Mutational analysis of a minibinder against ribosomal protein uS5

The site on small ribosomal subunit protein uS5 from Clostridioides difficile poses a mixed chemical problem. Valines lie among glutamate, lysine and arginine side chains along a β-strand, beside a partly nonpolar helix. A binder must cover nonpolar surface without leaving buried charges or backbone groups unpaired.

Target sequence: MLRRKPIDAGQLDLQEKVVEVRRVTKVVKGGRNFRFAALVVVGDENGHVGIGAGKAMEVPDAIKKAVEDAKKNLIVVPIVGTTIPHEVRGHFGAGNILIMPAVEGTGVIAGGPARAVLELAGLKDVRAKSLGSNNPRNMVNATIEGLNSLKTVEDIAKLRGKKVEELLG

Starting 64-residue binder: PTKEEIARRGVEEVLAIARRKGYKIDDNLYNMHEDLQDDFYRYAKENGVTVGLLLQALFERLDQ

Predicted structure:
Amino acid sequence: MLRRKPIDAGQLDLQEKVVEVRRVTKVVKGGRNFRFAALVVVGDENGHVGIGAGKAMEVPDAIKKAVEDAKKNLIVVPIVGTTIPHEVRGHFGAGNILIMPAVEGTGVIAGGPARAVLELAGLKDVRAKSLGSNNPRNMVNATIEGLNSLKTVEDIAKLRGKKVEELLG
Amino acid sequence: PTKEEIARRGVEEVLAIARRKGYKIDDNLYNMHEDLQDDFYRYAKENGVTVGLLLQALFERLDQ
């Protein structure tokens, strides 16, 4: 495998979108429990996207924690023009999502959780269809898994010009 | 106005839109119609508040 470049979130112009905020465990006098759990997507709209989760007593704090977590989980998404290089499926738990390239001008056509991932990754023209669970956690994780499995431009170039790299398993 | 007042105002605006268009309000942002989700983010950006403050205000409003 190629030497992975460090993904320095500090050098990226990251945006965030909240996918889910839910109440968790009621606080009972001197409670041990967080009041809110947040699931967020961060991305630079230029090929870097990640998801994260956080829990806190207040929603803004839960979101801050989730953003910090997402910055540690950034992936690199191969973008060709305004779309992905090829169709792919992503799977996570009961989540199953089909992600398809689209012609310029189509826009991002996807259910909300998947849309957040695709938009923040920087894709402008893409279609995604949930074939499984519509649970937000499953959808965003399945979308990330699918995008992470795409063949990069670098991978494709190696397959056409470098045989040794394609044998790494 | 305080950021909290701005957030409460934004929640009332989104609730009004939801009532007018027949959109359902949900504790989970992504269960709501895409237009409402976009309205939350646009309002936050235009008014210098975070979506977190808006969602906190939404939870408090729905508890009342």
């Amino acid at each position: 495998m190629l030497r992975r470049k460090p993904i320095d979130a500090g050098q990226l112009d990251l945006q965030e979108k909240v996918v889910e905020v839910r109440r968790v465990t009621k606080v009972v006098k001197g409670g041990r429990n967080f009041r809110f759990a947040a699931l967020v997507v961060v991305g630079d709209e230029n090929g870097h996207v990640g998801i994260g989760a956080g829990k806190a007593m207040e929603v803004p704090d839960a979101i801050k924690k989730a953003v910090e977590d997402a910055k540690k989980n950034l992936i690199v998404v191969p973008i060709v023009g305004t779309t992905i290089p090829h169709e792919v499926r992503g799977h996570f738990g009961a989540g199953n999502i089909l992600i398809m390239p689209a012609v310029e001008g189509t826009g991002v056509i996807a259910g909300g959780p998947a849309r957040a991932v695709l938009e923040l990754a920087g894709l402008k023209d893409v279609r995604a269809k949930s074939l499984g669970s519509n649970n937000p956690r499953n959808m965003v994780n399945a979308t990330i898994e699918g995008l992470n499995s795409l063949k990069t431009v670098e991978d494709i170039a190696k397959l056409r010009g470098k045989k040794v790299e394609e044998l790494l398993g | 106005p305080t950021k909290e007042e701005i957030a409460r105002r934004g929640v009332e605006e989104v609730l009004a839109i939801a009532r007018r268009k027949g959109y359902k309000i949900d504790d989970n942002l992504y269960n709501m119609h895409e237009d409402l989700q976009d309205d939350f983010y646009r309002y936050a950006k235009e008014n210098g508040v975070t979506v977190g403050l808006l969602l906190q205000a939404l939870f408090e409003r729905l508890d009342q």

All structures and binding outcomes here are computational estimates, and none has been measured. Each trial mutates the parent, meaning the best binder so far.

Trial 1. G52M + F59W alters helix 3, where Gly52 grazes target Val59, Pro60 and Ile63, and Phe59 rests against target Val21, Arg23, Phe36 and Val59. According to the prediction, the variant binds worse than the parent. No reliable pose emerges, possibly because the larger side chains crowd the interface.

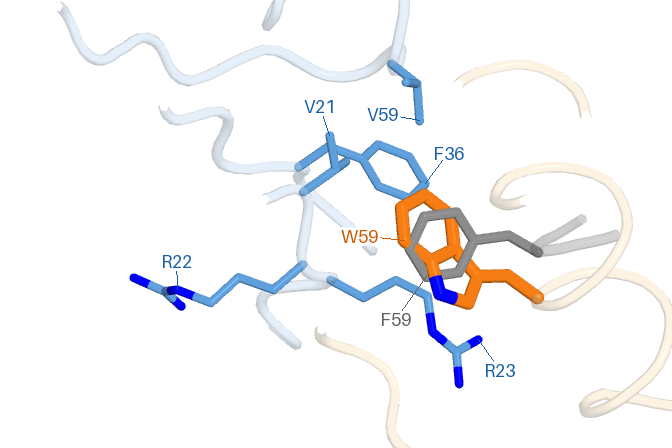
F59W beside target Val21, Arg23, Phe36 and Val59, with the old side chain gray, the new one orange and target residues blue. Throughout, dashed lines are the polar contacts of just the one model drawn; only those that persist from model to model count as bonds in the text.

Trial 2. E34D + D38W changes two helix 2 carboxylates that only brush target Arg115. With these mutations, the binder is expected to bind less tightly, though with some doubt, and the parent stays. The pose is too uncertain to supply a reason.

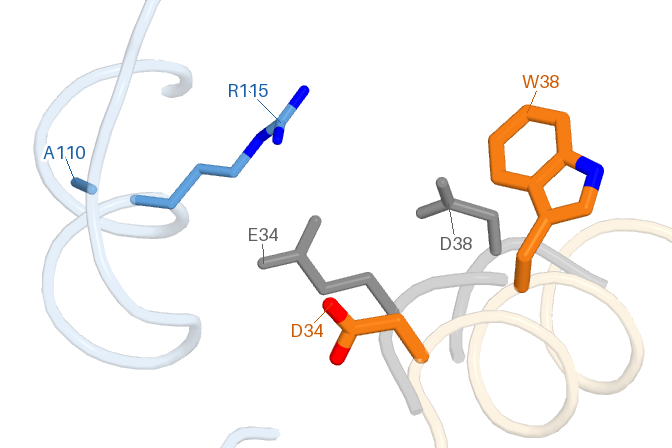
E34D + D38W near target Ala110 and Arg115.

Trial 3. E34P + Y41H replaces Glu34, at the fringe of target Arg115, and Tyr41, which contacts target Lys17 and hydrogen-bonds to the Val18 backbone. The pair is predicted to leave the binder binding more tightly, and is carried forward. Neither new residue makes firm contact, but binder Asp27 and Asn28 gain hydrogen bonds to target Arg23 and Glu20, respectively. Better seating of that loop may explain the gain.

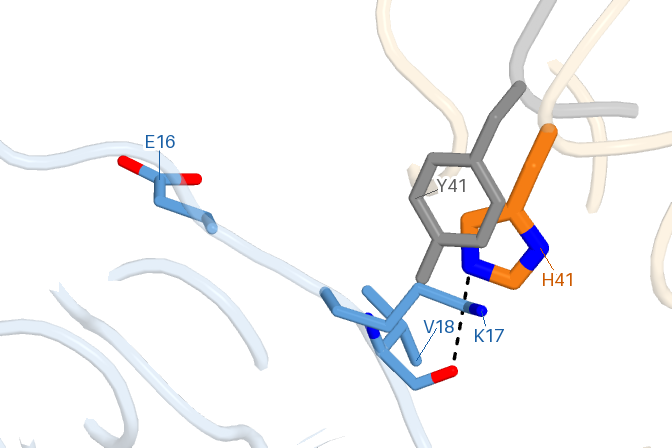
Y41H beside target Glu16, Lys17 and Val18.

Trial 4. V14M + L55I changes Val14, which has no steady target contact, and Leu55, which lies against target Val21. Predicted affinity decreases, so both mutations are dropped. Ile55 additionally reaches target Val59, but binder Asp27 loses its backbone hydrogen bond and packing with target Arg23, which may outweigh that gain.

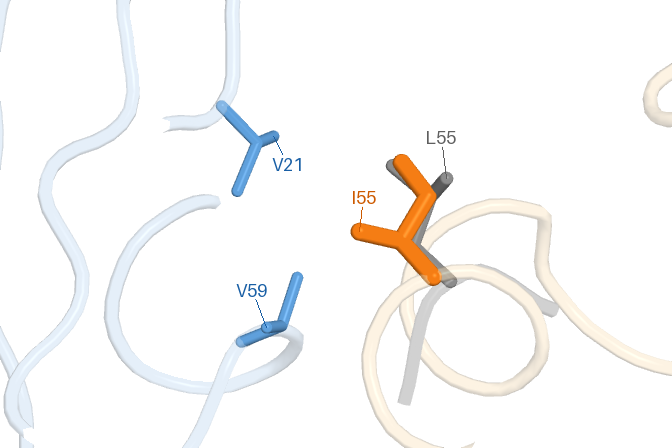
L55I beside target Val21 and Val59.

Trial 5. N28Q + Y30S alters the loop, where Asn28 engages target Glu20 and Arg22, and Tyr30 contacts target Glu20, Pro113, Pro136 and the Asn134 backbone. The change seems to do nothing to modelled binding and is not kept. Gln28 preserves the old contacts, while Ser30 hydrogen-bonds to target Glu20, perhaps compensating for the lost ring.

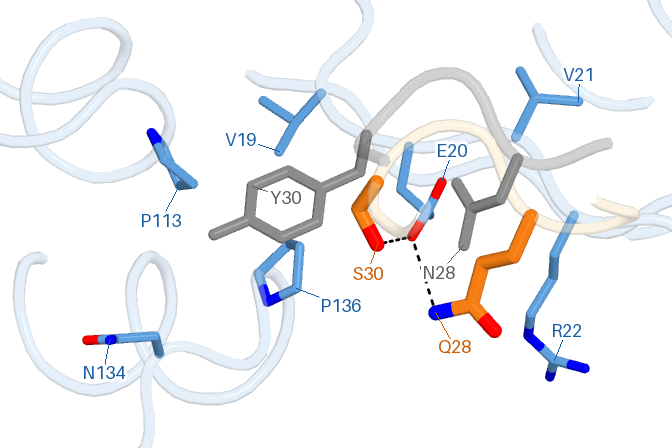
N28Q + Y30S near target Glu20, Arg22, Pro113, Asn134 and Pro136.

Trial 6. N47H + T50S + L55I replaces Asn47 and Thr50, both without steady contacts, and Leu55, which meets target Val21. According to the prediction, this variant binds slightly better, and it becomes the parent. Ile55 spans target Val21 and Val59, while binder Leu53 and, faintly, Ser50 reach target Pro60. This packing may just offset lost loop hydrogen bonds, but no single mutation can be credited.

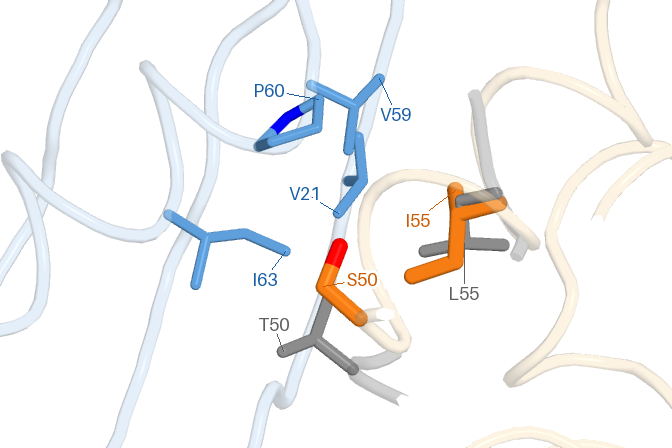
T50S + L55I near target Val21, Val59, Pro60 and Ile63.

Trial 7. V14M + Y43F changes residues in helices 1 and 2 that lack steady target contacts. The binder is expected to bind just as tightly, and the parent stays. Neither replacement engages the target, and added helix 3 packing may balance a lost salt bridge from binder Asp27 to target Arg23.

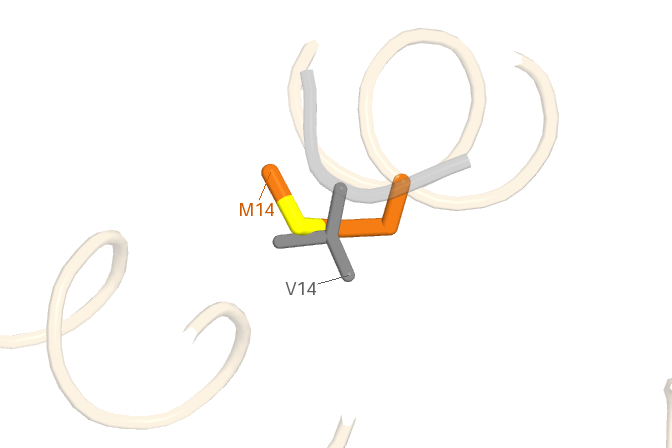
V14M, with no target residue close enough to draw.

Trial 8. V14M + P34E replaces two residues without steady contacts, restoring the original glutamate in helix 2. The pair is predicted to leave the binder binding less tightly. Glu34 forms a salt bridge with target Arg115 and a hydrogen bond to the Gly112 backbone, but packing on target Val18, Glu58 and Pro60 is lost elsewhere. The new polar bonds may come at the expense of overall fit.

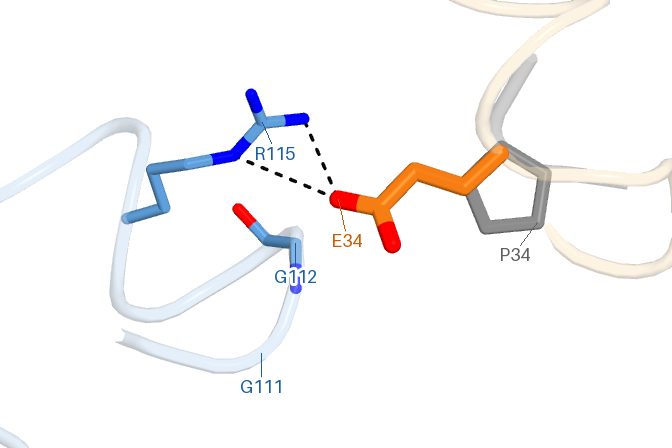
P34E near target Gly112 and Arg115, with the old binder superimposed on the new pose.

Trial 9. D39F + Y43F alters two helix 2 residues that do not engage the target. Computed affinity decreases. Neither phenylalanine makes steady contact, yet the pose shifts and binder Asp27 loses its salt bridge to target Arg23, suggesting an indirect effect.

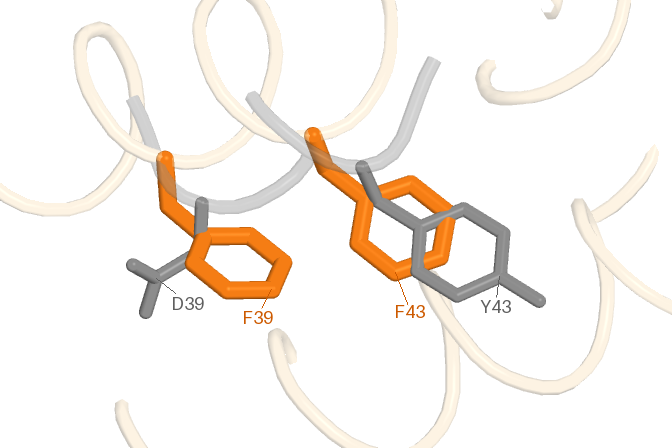
D39F + Y43F, with no target residue within drawing range.

Trial 10. M32D + Y43F changes Met32 in the loop and Tyr43 in helix 2, neither in steady contact with the target. The change seems to help predicted binding greatly, and both mutations are kept. The new residues also stay off the target, but binder Tyr30 gains a hydrogen bond to the target Val18 backbone, and binder Asp27 and Asn31 settle against target Arg23 and Glu20. Because earlier pairs containing Y43F bring no gain, Asp32 may be organizing the loop, although it is never tested alone.

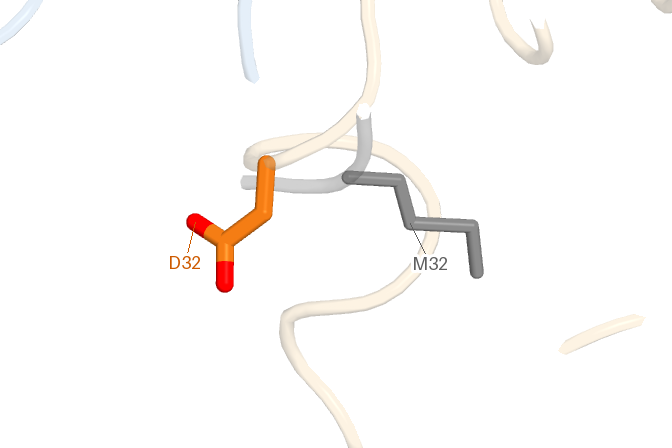
M32D, with the old binder superimposed on the new pose and no target residue close enough to draw.

Trial 11. A16E + Q37S + I55L changes noncontacting Ala16, Gln37, which engages target Lys17 and the Val19 backbone, and Ile55, which covers target Val18, Val21 and Val59. According to the prediction, the variant binds no differently, so the parent stays. Ser37 hydrogen-bonds to target Lys17 and Leu55 still covers target Val21 and Val59, apparently adequate substitutes.

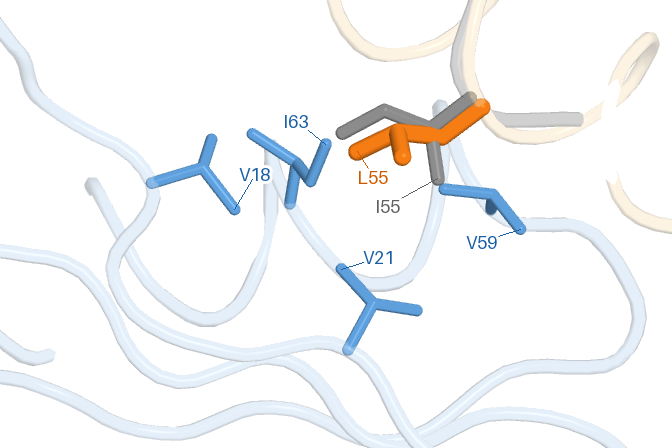
I55L among target Val18, Val21, Val59 and Ile63.

Trial 12. I55W + F59W replaces Ile55, on the three target valines, and Phe59, on target Val21, Arg23, Phe36 and Val59. The binder is expected to bind far less tightly. Both tryptophans reach fewer residues, and the Asp27 salt bridge disappears, along with the hydrogen bond from binder Gln56 to the target Val59 backbone. The indoles may be too bulky for helix 3 to sit closely.

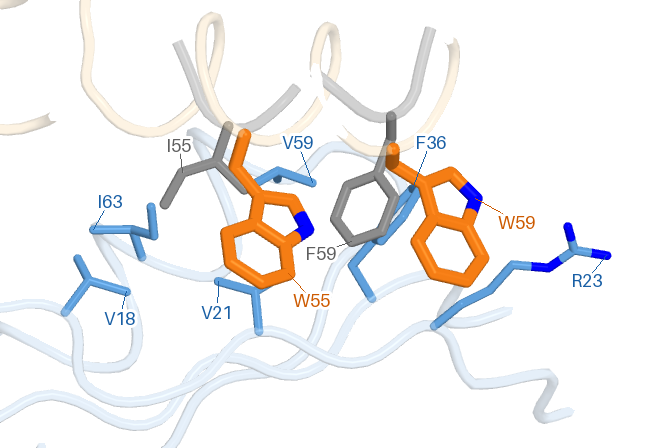
I55W + F59W against target Val18, Val21, Arg23, Phe36 and Val59.

Trial 13. V51I + F59T changes Val51, which skims target Val18, and Phe59, on the patch around target Phe36. The pair is predicted to leave binding about as tight, and is not adopted. Thr59 retains only target Phe36, while Ile51 gains packing against target Val18 and Ile63, so the effects may cancel.

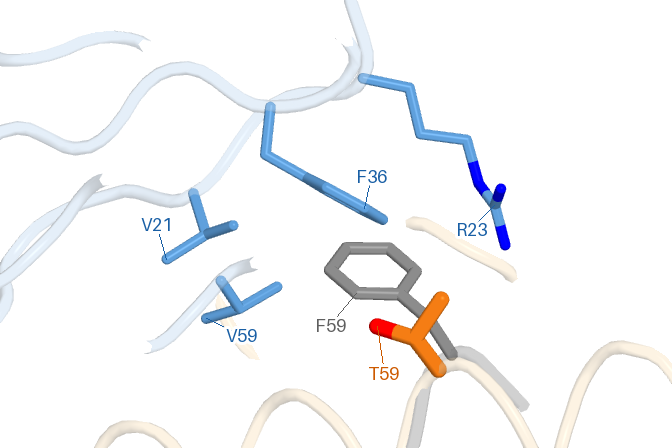
F59T near target Val21, Arg23, Phe36 and Val59.

Trial 14. D27Q + Y30K replaces Asp27, salt-bridged to target Arg23, and Tyr30, which contacts target Val18 and hydrogen-bonds to its backbone. Predicted affinity decreases sharply, and no dependable pose remains. Removing a carboxylate and exchanging a ring for a positive charge plausibly releases the loop.

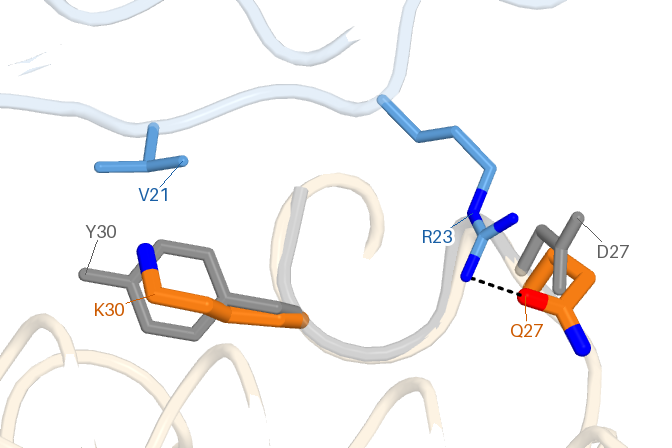
D27Q + Y30K near target Val21 and Arg23, with the old binder superimposed on the new pose.

Trial 15. D27Q + I55H changes the same partner of target Arg23, together with Ile55 on the target valines. The change seems to hurt modelled binding severely. Gln27 hardly reaches target Arg23, His55 no longer covers target Val18, and binder Gln56 releases target Val59. Lost charge pairing and a polar ring on nonpolar surface may both contribute.

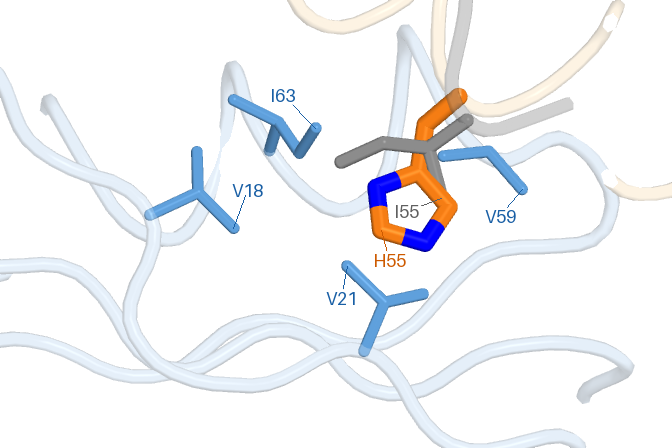
I55H among target Val18, Val21, Val59 and Ile63.

Trial 16. V51Y + I55Y replaces Val51, at the edge of target Val18, and Ile55, on target Val18, Val21 and Val59. According to the prediction, the variant binds far worse. Tyr55 keeps all three valines and Tyr51 grazes target Glu16 and Ile63, but binder Tyr30, Pro34 and Gln37 lose contacts. The larger rings may push the binder off the strand.

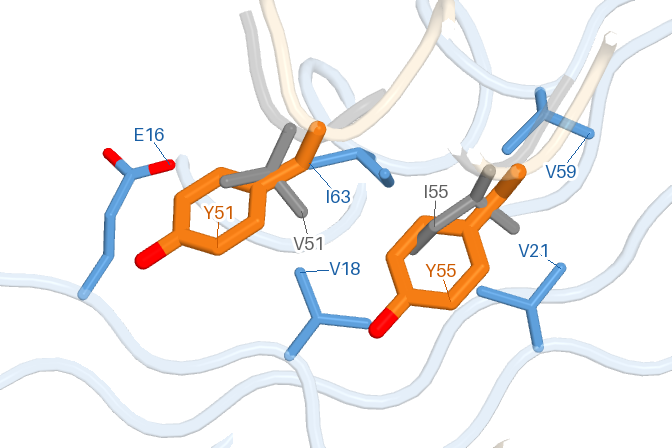
V51Y + I55Y near target Glu16, Val18, Val21, Val59 and Ile63.

The best design comes from trial 10. It carries M32D + E34P + Y41H + Y43F + N47H + T50S + L55I, has a confidently modelled interface, and is predicted to bind far better than the starting binder.

Final sequence: PTKEEIARRGVEEVLAIARRKGYKIDDNLYNDHPDLQDDFHRFAKEHGVSVGLLIQALFERLDQ

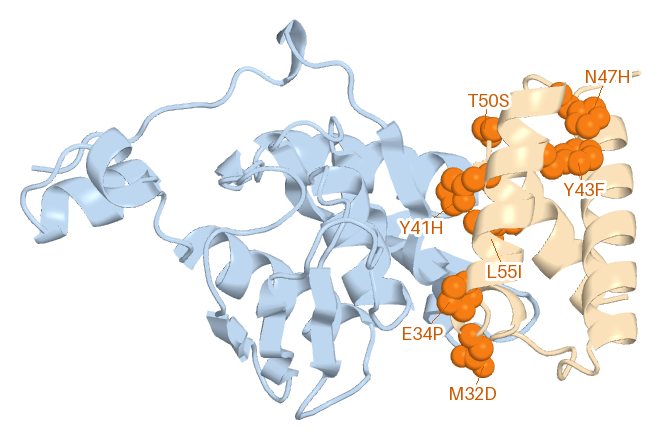
The final complex, with the target pale blue, the binder pale orange and side chains that differ from the start as orange spheres.

The predictions favor a binder that pairs with the target strand's charges and backbone. Carboxylates at binder positions 27 and 63 meet target Arg23, and Asp38 meets target Lys17. Binder Tyr30, Asn31, Gln37 and His41 hydrogen-bond to the backbone of target Val18, Val19 and Val21, although serine is tolerated at 30 or 37 alongside other mutations. Asp32 and Pro34 each arrive in a favorable pair and may act through loop shape.

On helix 3, the predictions favor isoleucine or leucine at 55 over the target valines, with Gln56 bonding to target Glu58 and the Val59 backbone. Binder Phe59 covers the patch around target Phe36, though threonine serves when accompanied by Ile51. They disfavor combinations that put aromatic rings at 55, put tryptophan at 59, or remove the charge at 27.